Scientist: The target is chemosensory protein CSP1, from Endopterygota: MRLIFYSFLIYLAIADERYTTKYDNIDIDAVISTERLLQNYIKCLLDLVVCTEEGSELKKNMPDAIQNDCSKCSDKQKEGSDKLILYLINNKPEYWQLLEEKYDPTGENTKKFIEFKRMMTERTAMYATVSK

The starting minibinder is: EEERLKKLVKEQKEEAERKYPGNKLLNMIVKDQEMLIRMLKKEKRVFMKFVIKKSIKKLLKIFREAVEELDNQ

In silico complex, binder last:
């Protein structure tokens, strides 16, 4: 399973000067819990359906989020984005894979996450060894 | 949140030195916590900062469990 979507979400907040905060109040918990709404957002991001205004703004920001190393998202944008990504990674890996193929085609961001996850798995496994 | 995590790591480091000086497991956990704090400060990407923060929180919990187990011996 591939777990990388992080560049997309950084750019939403940091680009407030060029990107609106109009949609900071999107109820991401409602999106996650409502399969039809989640699917519509994913289909919008994949160019499969006409986007809502908030979906269009999210889609506009994604290529720049991938290509820019943006670290200045608003706290609300970051929180909502992080919740969505974590949900997709853990519960909808098929949606995550499609988004990754479109927005991280080189796999560079995915590789960094996988390497970090591998390192942490190795470190925590060593804790068990050291304790006995 | 970043500043709070740094404070918690410092507190666990001091606890390890006070209660179990030289304990290999606790020292390894704290060293990894400090490494993650340094990585968090340098990371610019929001998703990777989130992943690193979650890892720090996981290690804070693992340290707590390790101390509780040592306390019961």
């Amino acid at each position: 399973m591939r777990l990388i979507f992080y560049s997309f979400l950084i750019y939403l907040a940091i680009a407030d000067e060029r990107y609106t905060t109009k949609y900071d109040n999107i109820d991401i918990d409602a999106v996650i819990s409502t399969e039809r709404l989640l699917q519509n957002y994913i289909k919008c991001l994949l160019d499969l359906v006409v986007c809502t205004e908030e979906g269009s703004e999210l889609k506009k920001n994604m290529p720049d989020a991938i290509q820019n190393d943006c670290s200045k998202c608003s706290d609300k944008q970051k929180e909502g984005s992080d919740k969505l990504i974590l949900y997709l990674i853990n519960n909808k890996p098929e949606y995550w894979q499609l988004l990754e193929e479109k927005y991280d085609p080189t796999g560079e961001n995915t590789k960094k996450f996988i390497e970090f996850k591998r390192m942490m798995t190795e470190r925590t496994a060593m804790y068990a060894t050291v304790s006995k | 949140e970043e500043e709070r995590l740094k404070k918690l790591v410092k507190e666990q480091k001091e606890e390890a030195e006070r209660k179990y000086p030289g304990n290999k497991l606790l020292n390894m956990i704290v060293k990894d916590q400090e490494m993650l704090i340094r990585m968090l400060k340098k990371e610019k990407r929001v998703f990777m900062k989130f992943v690193i923060k979650k890892s720090i929180k996981k290690l804070l919990k693992i340290f707590r469990e390790a101390v509780e187990e040592l306390d019961n011996q």

All structures and binding effects here are computed rather than measured.

The binder's Ile62 rests against target Tyr127. Does arginine in place of Ile62 weaken the interaction?

Colleague: No, the predicted interaction is essentially unaffected. Arginine also lies against Tyr127, perhaps using its hydrocarbon stem much as isoleucine uses its side chain. The starting design remains our template, the best so far and the basis for the next mutant.

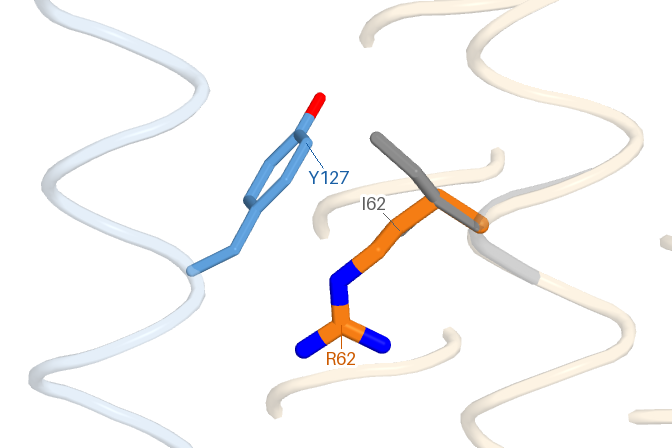
Arginine in place of Ile62 near target Tyr127, with the old binder laid onto the new pose; the old side chain is gray, the new one orange and target residues blue. Throughout, dashed lines are the polar contacts of just the one model drawn; the text counts only contacts that most of the models share.

Scientist: Met28, in the binder's second helix, touches target Tyr127 and Val130. Does isoleucine in its place strengthen or weaken the complex?

Colleague: It is predicted to do neither. Isoleucine reaches both residues, so another hydrophobic side chain seems to serve. Elsewhere, binder Lys54 gains a hydrogen bond to target Asn90, and binder Val46 leaves target Lys78. The template keeps methionine.

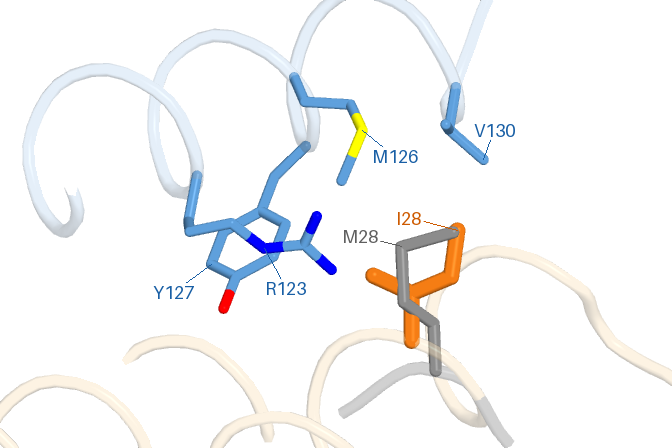
Isoleucine in place of Met28, with target Met126, Tyr127 and Val130.

Scientist: The binder's Ile29 also contacts target Tyr127. Would valine in its place count as affinity-maturing?

Colleague: No, predicted affinity stays flat. Valine still meets the ring, which suggests that isoleucine's extra carbon adds little. The template is unchanged.

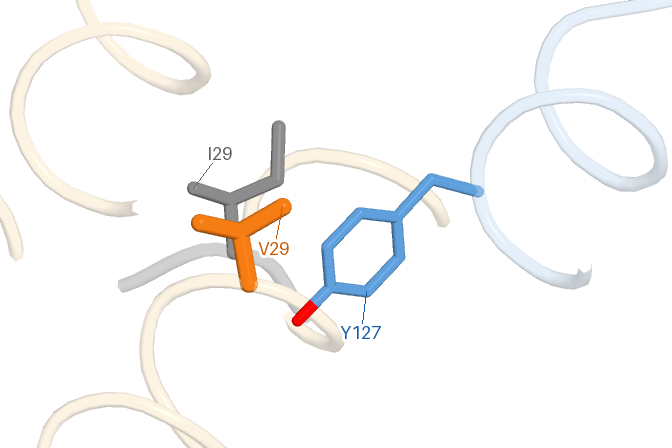
Valine in place of Ile29, beside target Tyr127.

Scientist: Binder Leu36 sits against target Phe116 and Met120. What consequence does glutamine in its place have for binding?

Colleague: Predicted binding becomes far weaker. The mutant cannot be placed reliably on the target, so its contacts are unknown. A polar amide is probably costly to bury against aromatic and methionine side chains, which offer it no good hydrogen bonds. Leucine stays.

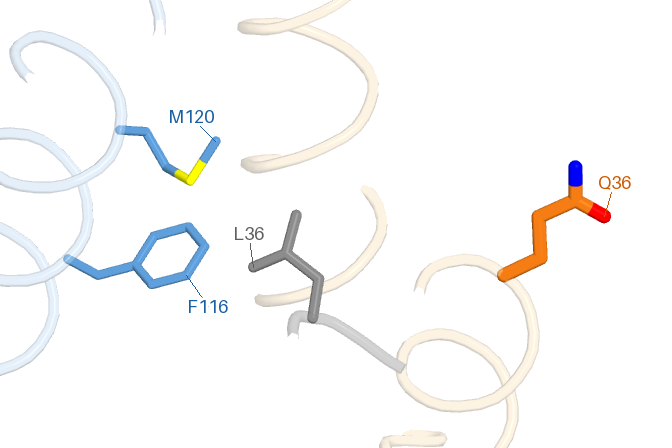
Glutamine in place of Leu36, with the mutant laid onto the template's pose by target Phe116 and Met120.

Scientist: Arg45, in a binder loop, hydrogen-bonds to target Asn109 and lies near target Lys112. Binder Val46, starting the third helix, touches target Lys78 and Asp82. Give me a call on serine in place of both: keep, cut, or indifferent?

Colleague: Keep; modelled binding improves, and this becomes the template. Ser45 hydrogen-bonds to the backbone of target Ile66, while Ser46 meets target Ala65. Removing a positive charge near Lys112 may relieve repulsion, and smaller side chains may fit more easily, but neither mutation can be credited alone.

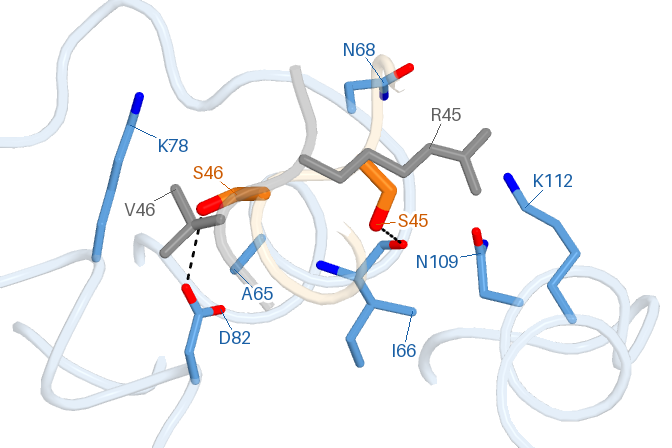
Serines in place of Arg45 and Val46, with target Ala65, Ile66, Lys78, Asp82, Asn109 and Lys112.

Scientist: Binder Phe47 nestles among target Ile85, Leu86, Ile89 and Phe113, and shares a backbone hydrogen bond with target Ala65. What verdict would you give glutamine in its place?

Colleague: Favourable; predicted binding goes up, and the pose shifts. Gln47 touches target Ala65, Asn68 and Lys78, hydrogen-bonds to the Lys78 backbone, and pairs its own backbone with that of target Asp69. Binder Ser45 now bonds to the backbone of target Asn68, and binder Ser46 reaches target Ser71. This polar network along the target's loop apparently outweighs the hydrophobic contacts given up. The mutant is our new template.

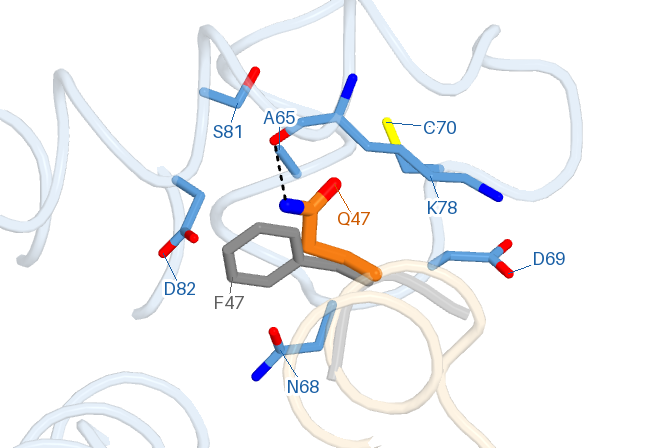
Glutamine in place of Phe47, with target Ala65, Asn68, Asp69 and Lys78, and the old binder laid onto the new pose.

Scientist: Binder Phe50 now lies along target Asp75, Lys78 and Glu79. Does tyrosine in its place weaken the interaction?

Colleague: Yes, it weakens the predicted interaction. Tyr50 contacts target Leu86 instead, while binder Ser45 and Gln47 lose their bonds to the backbones of target Asn68 and Lys78. The added hydroxyl may not fit where the ring sat, unsettling the nearby network. The template keeps phenylalanine.

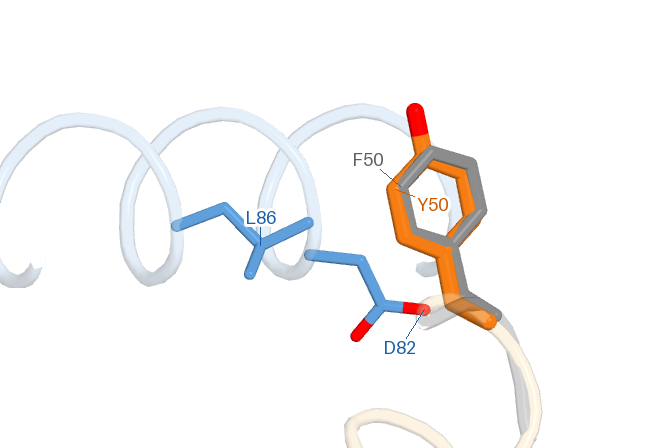
Tyrosine in place of Phe50, with target Asp82 and Leu86, and the old binder superimposed on the new pose.

Scientist: Binder Gln47 engages target Ala65, Asn68, Asp69 and Lys78, and binder Ile62 touches target Tyr127. Does phenylalanine in place of Gln47, together with arginine in place of Ile62, strengthen or weaken the complex?

Colleague: It weakens the modelled complex. Phe47 returns to its hydrophobic patch, binder Ser45 lets go of target Asn68, and Arg62 stays against Tyr127. I suspect position 47, since this reverses an earlier gain, though the pair alone cannot prove it. Neither mutation is carried forward.

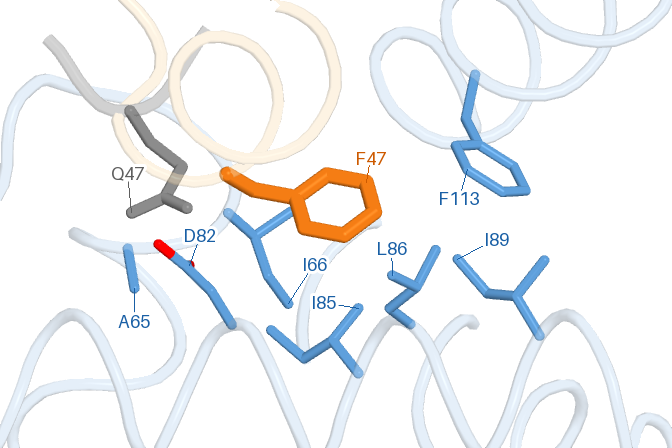
Phenylalanine in place of Gln47, with target Ala65, Ile85, Leu86, Ile89 and Phe113.

Scientist: Binder Met28 spans target Met126, Tyr127 and Val130, and binder Val51 meets target Phe116. Would glutamine in place of Met28, plus alanine in place of Val51, mature affinity?

Colleague: No, the pair sharply erodes predicted affinity. Gln28 retains only Tyr127, while Ala51 touches target Phe113 and Phe116. Poorer hydrophobic coverage at 28 or less bulk at 51 could be responsible, and their effects cannot be separated here. The template stands.

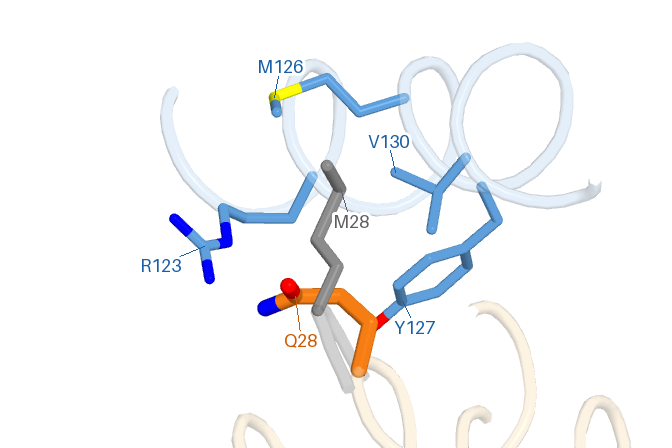
Glutamine in place of Met28, with target Met126, Tyr127 and Val130.

Scientist: In this template, Ile62 still leans on target Tyr127. What consequence does arginine in its place have on its own?

Colleague: Predicted binding becomes stronger, so Arg62 joins the template. Its partner is still Tyr127, and the contacts don't explain the gain. Arginine can interact favourably with an aromatic ring, but this mutation is neutral in the starting design, so any benefit seems to depend on the other changes. The result also points to Phe47 as the liability when those two are combined.

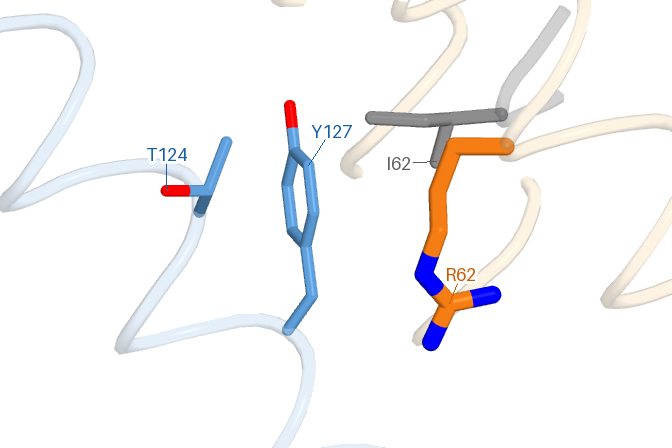
Arginine in place of Ile62, with target Thr124 and Tyr127.

Scientist: Ser55, in the binder's third helix, touches target Phe116 and Met120. Your call on alanine in its place: keep, cut, or indifferent?

Colleague: Indifferent; computed binding is flat. Alanine has the same neighbours, suggesting that the hydroxyl matters little and either small residue fits. The template retains serine.

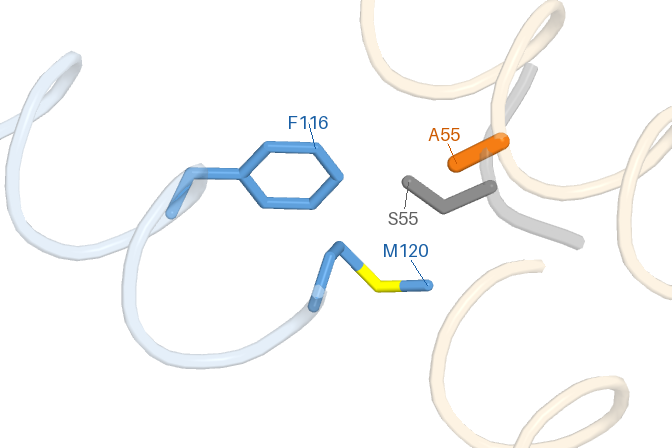
Alanine in place of Ser55, beside target Phe116 and Met120.

Scientist: With Arg62 present, binder Phe50 still contacts target Asp75, Lys78 and Glu79. What verdict would you give tyrosine in place of Phe50 now?

Colleague: Unfavourable; predicted binding falls steeply. Tyrosine keeps only Lys78, and binder Ser45 loses its hydrogen bonds to target Asn68. Again the hydroxyl seems to disturb both the ring's seating and the loop contacts. Phe50 stays.

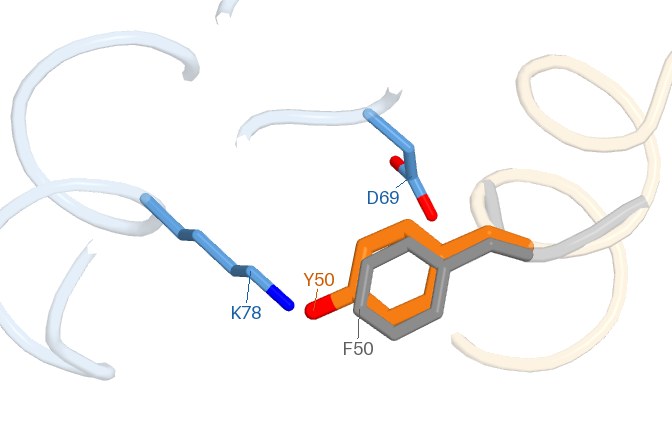
Tyrosine in place of Phe50, with target Asp69 and Lys78, and the old binder laid onto the new pose.

Scientist: Lys24, in the binder's second helix, rests on target Val130. Does arginine in its place weaken the interaction?

Colleague: No, the modelled interaction is about the same. Arginine only grazes Val130, so that contact probably contributes little. The template keeps lysine.

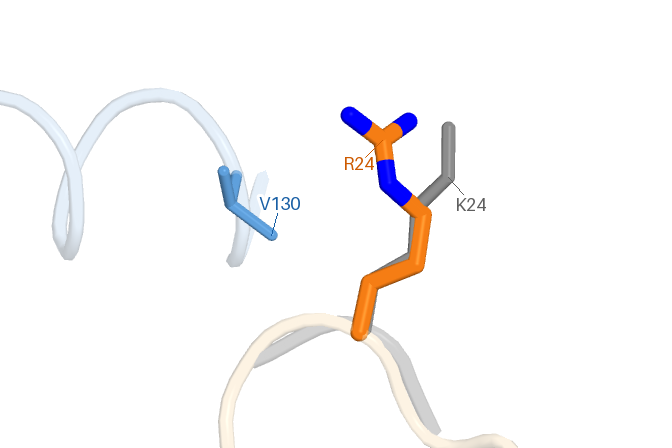
Arginine in place of Lys24, near target Val130.

Scientist: Binder Val51 touches target Asp82 and Phe116, next to binder Phe50 on target Asp75, Lys78 and Glu79. Does tyrosine in place of Phe50, with leucine in place of Val51, strengthen or weaken the complex?

Colleague: It is predicted to weaken it greatly. Tyr50 merely brushes Glu79 and Asp82, Leu51 meets target Phe113 and Phe116, and binder Ser45 again loses its bonds to target Asn68. Tyrosine alone is similarly damaging, so it could account for the loss, and leucine provides no rescue. The template is unchanged.

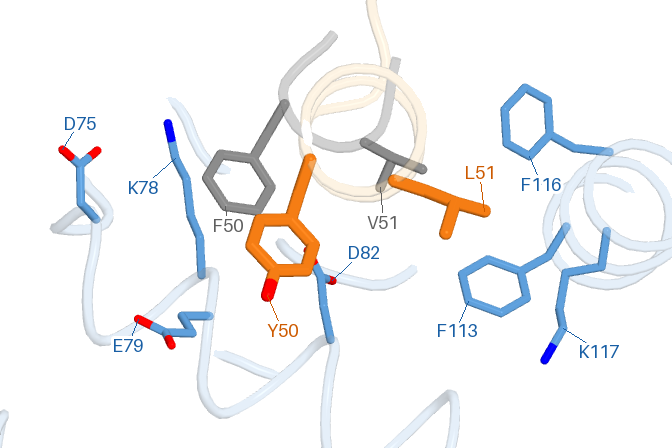
Tyrosine in place of Phe50 and leucine in place of Val51, with target Asp75, Lys78, Glu79, Asp82, Phe113 and Phe116.

Scientist: Would asparagine in place of binder Phe50, at that same patch of target Asp75, Lys78 and Glu79, be affinity-maturing?

Colleague: No, expected affinity drops a long way. Asn50 finds no stable partner, and binder Ser45 separates from target Asn68. Although the patch is charged, its side chains have hydrocarbon portions that a phenyl ring can cover. Asparagine is probably too short and polar for that, and phenylalanine remains.

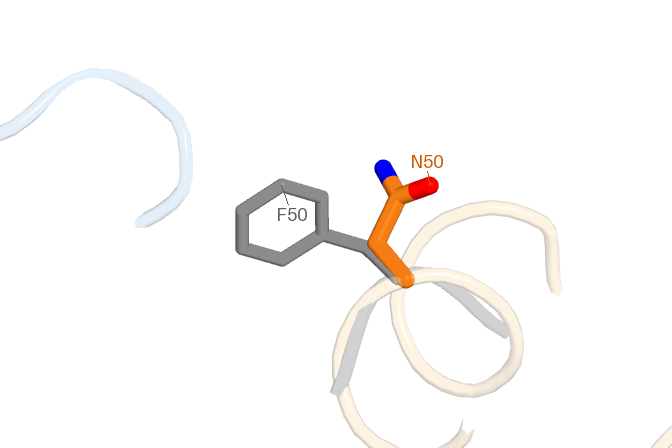
Asparagine in place of Phe50, with the old binder laid onto the new pose and no target residue near enough to draw.

Scientist: Binder Gln47 touches target Ala65, Cys70 and Lys78, and bonds to the backbones of target Asp69 and Lys78. What does arginine in its place do to binding?

Colleague: Predicted binding becomes much weaker, so glutamine stays. Arg47 keeps the Asp69 backbone pairing, bonds to the Ala65 backbone and forms a salt bridge with target Asp82. However, the bond to Lys78 disappears, and binder Ser45 switches its hydrogen bonding from target Asn68 to Asp69. The new salt bridge apparently cannot make up for the network that glutamine supports.

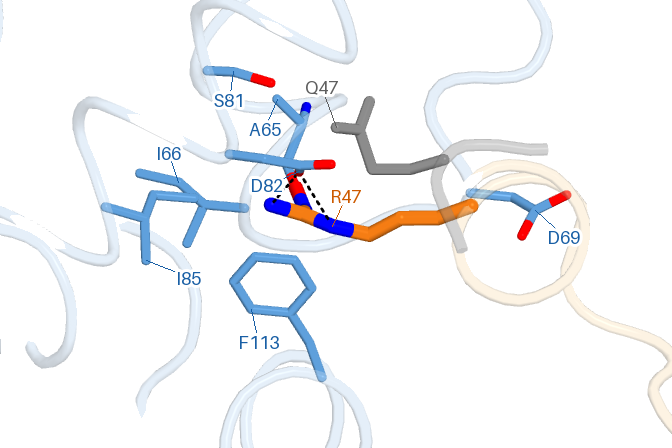
Arginine in place of Gln47, with target Ala65, Asp69 and Asp82.

Scientist: Which design comes out best overall?

Colleague: The one with serines in place of Arg45 and Val46, glutamine in place of Phe47 and arginine in place of Ile62. It is predicted to bind far better than the start, with a confidently modelled interface: EEERLKKLVKEQKEEAERKYPGNKLLNMIVKDQEMLIRMLKKEKSSQMKFVIKKSIKKLLKRFREAVEELDNQ

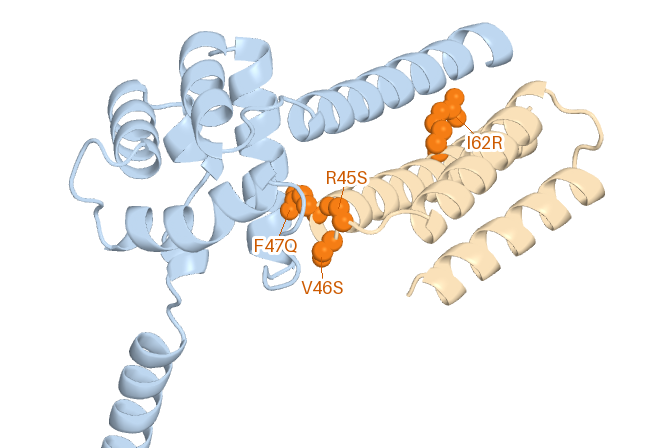
The whole final complex, with the target pale blue, the binder pale orange and side chains that differ from the start as orange spheres.

Scientist: What does this target want from a binder?

Colleague: The predictions favour hydrophobic cover for target Phe116 and Met120, notably from binder Leu36. Around target Tyr127, the binder supplies Leu25, Met28, Ile29 and Leu59, plus Asp32, which hydrogen-bonds to it and forms a salt bridge with target Arg123. Binder Arg62 helps there once positions 45 to 47 have changed.

At the target's loop from Asn68 to Ser71, they favour small polar residues at binder positions 45 and 46 and glutamine at 47, all bonding to target backbone, with binder Phe50 lying across target Asp75, Lys78 and Glu79.

Conservative mutations at binder positions 24, 28, 29 and 55 make little predicted difference. The predictions argue against glutamine at 36, tyrosine or asparagine at 50, arginine or phenylalanine at 47, and glutamine at 28 combined with alanine at 51.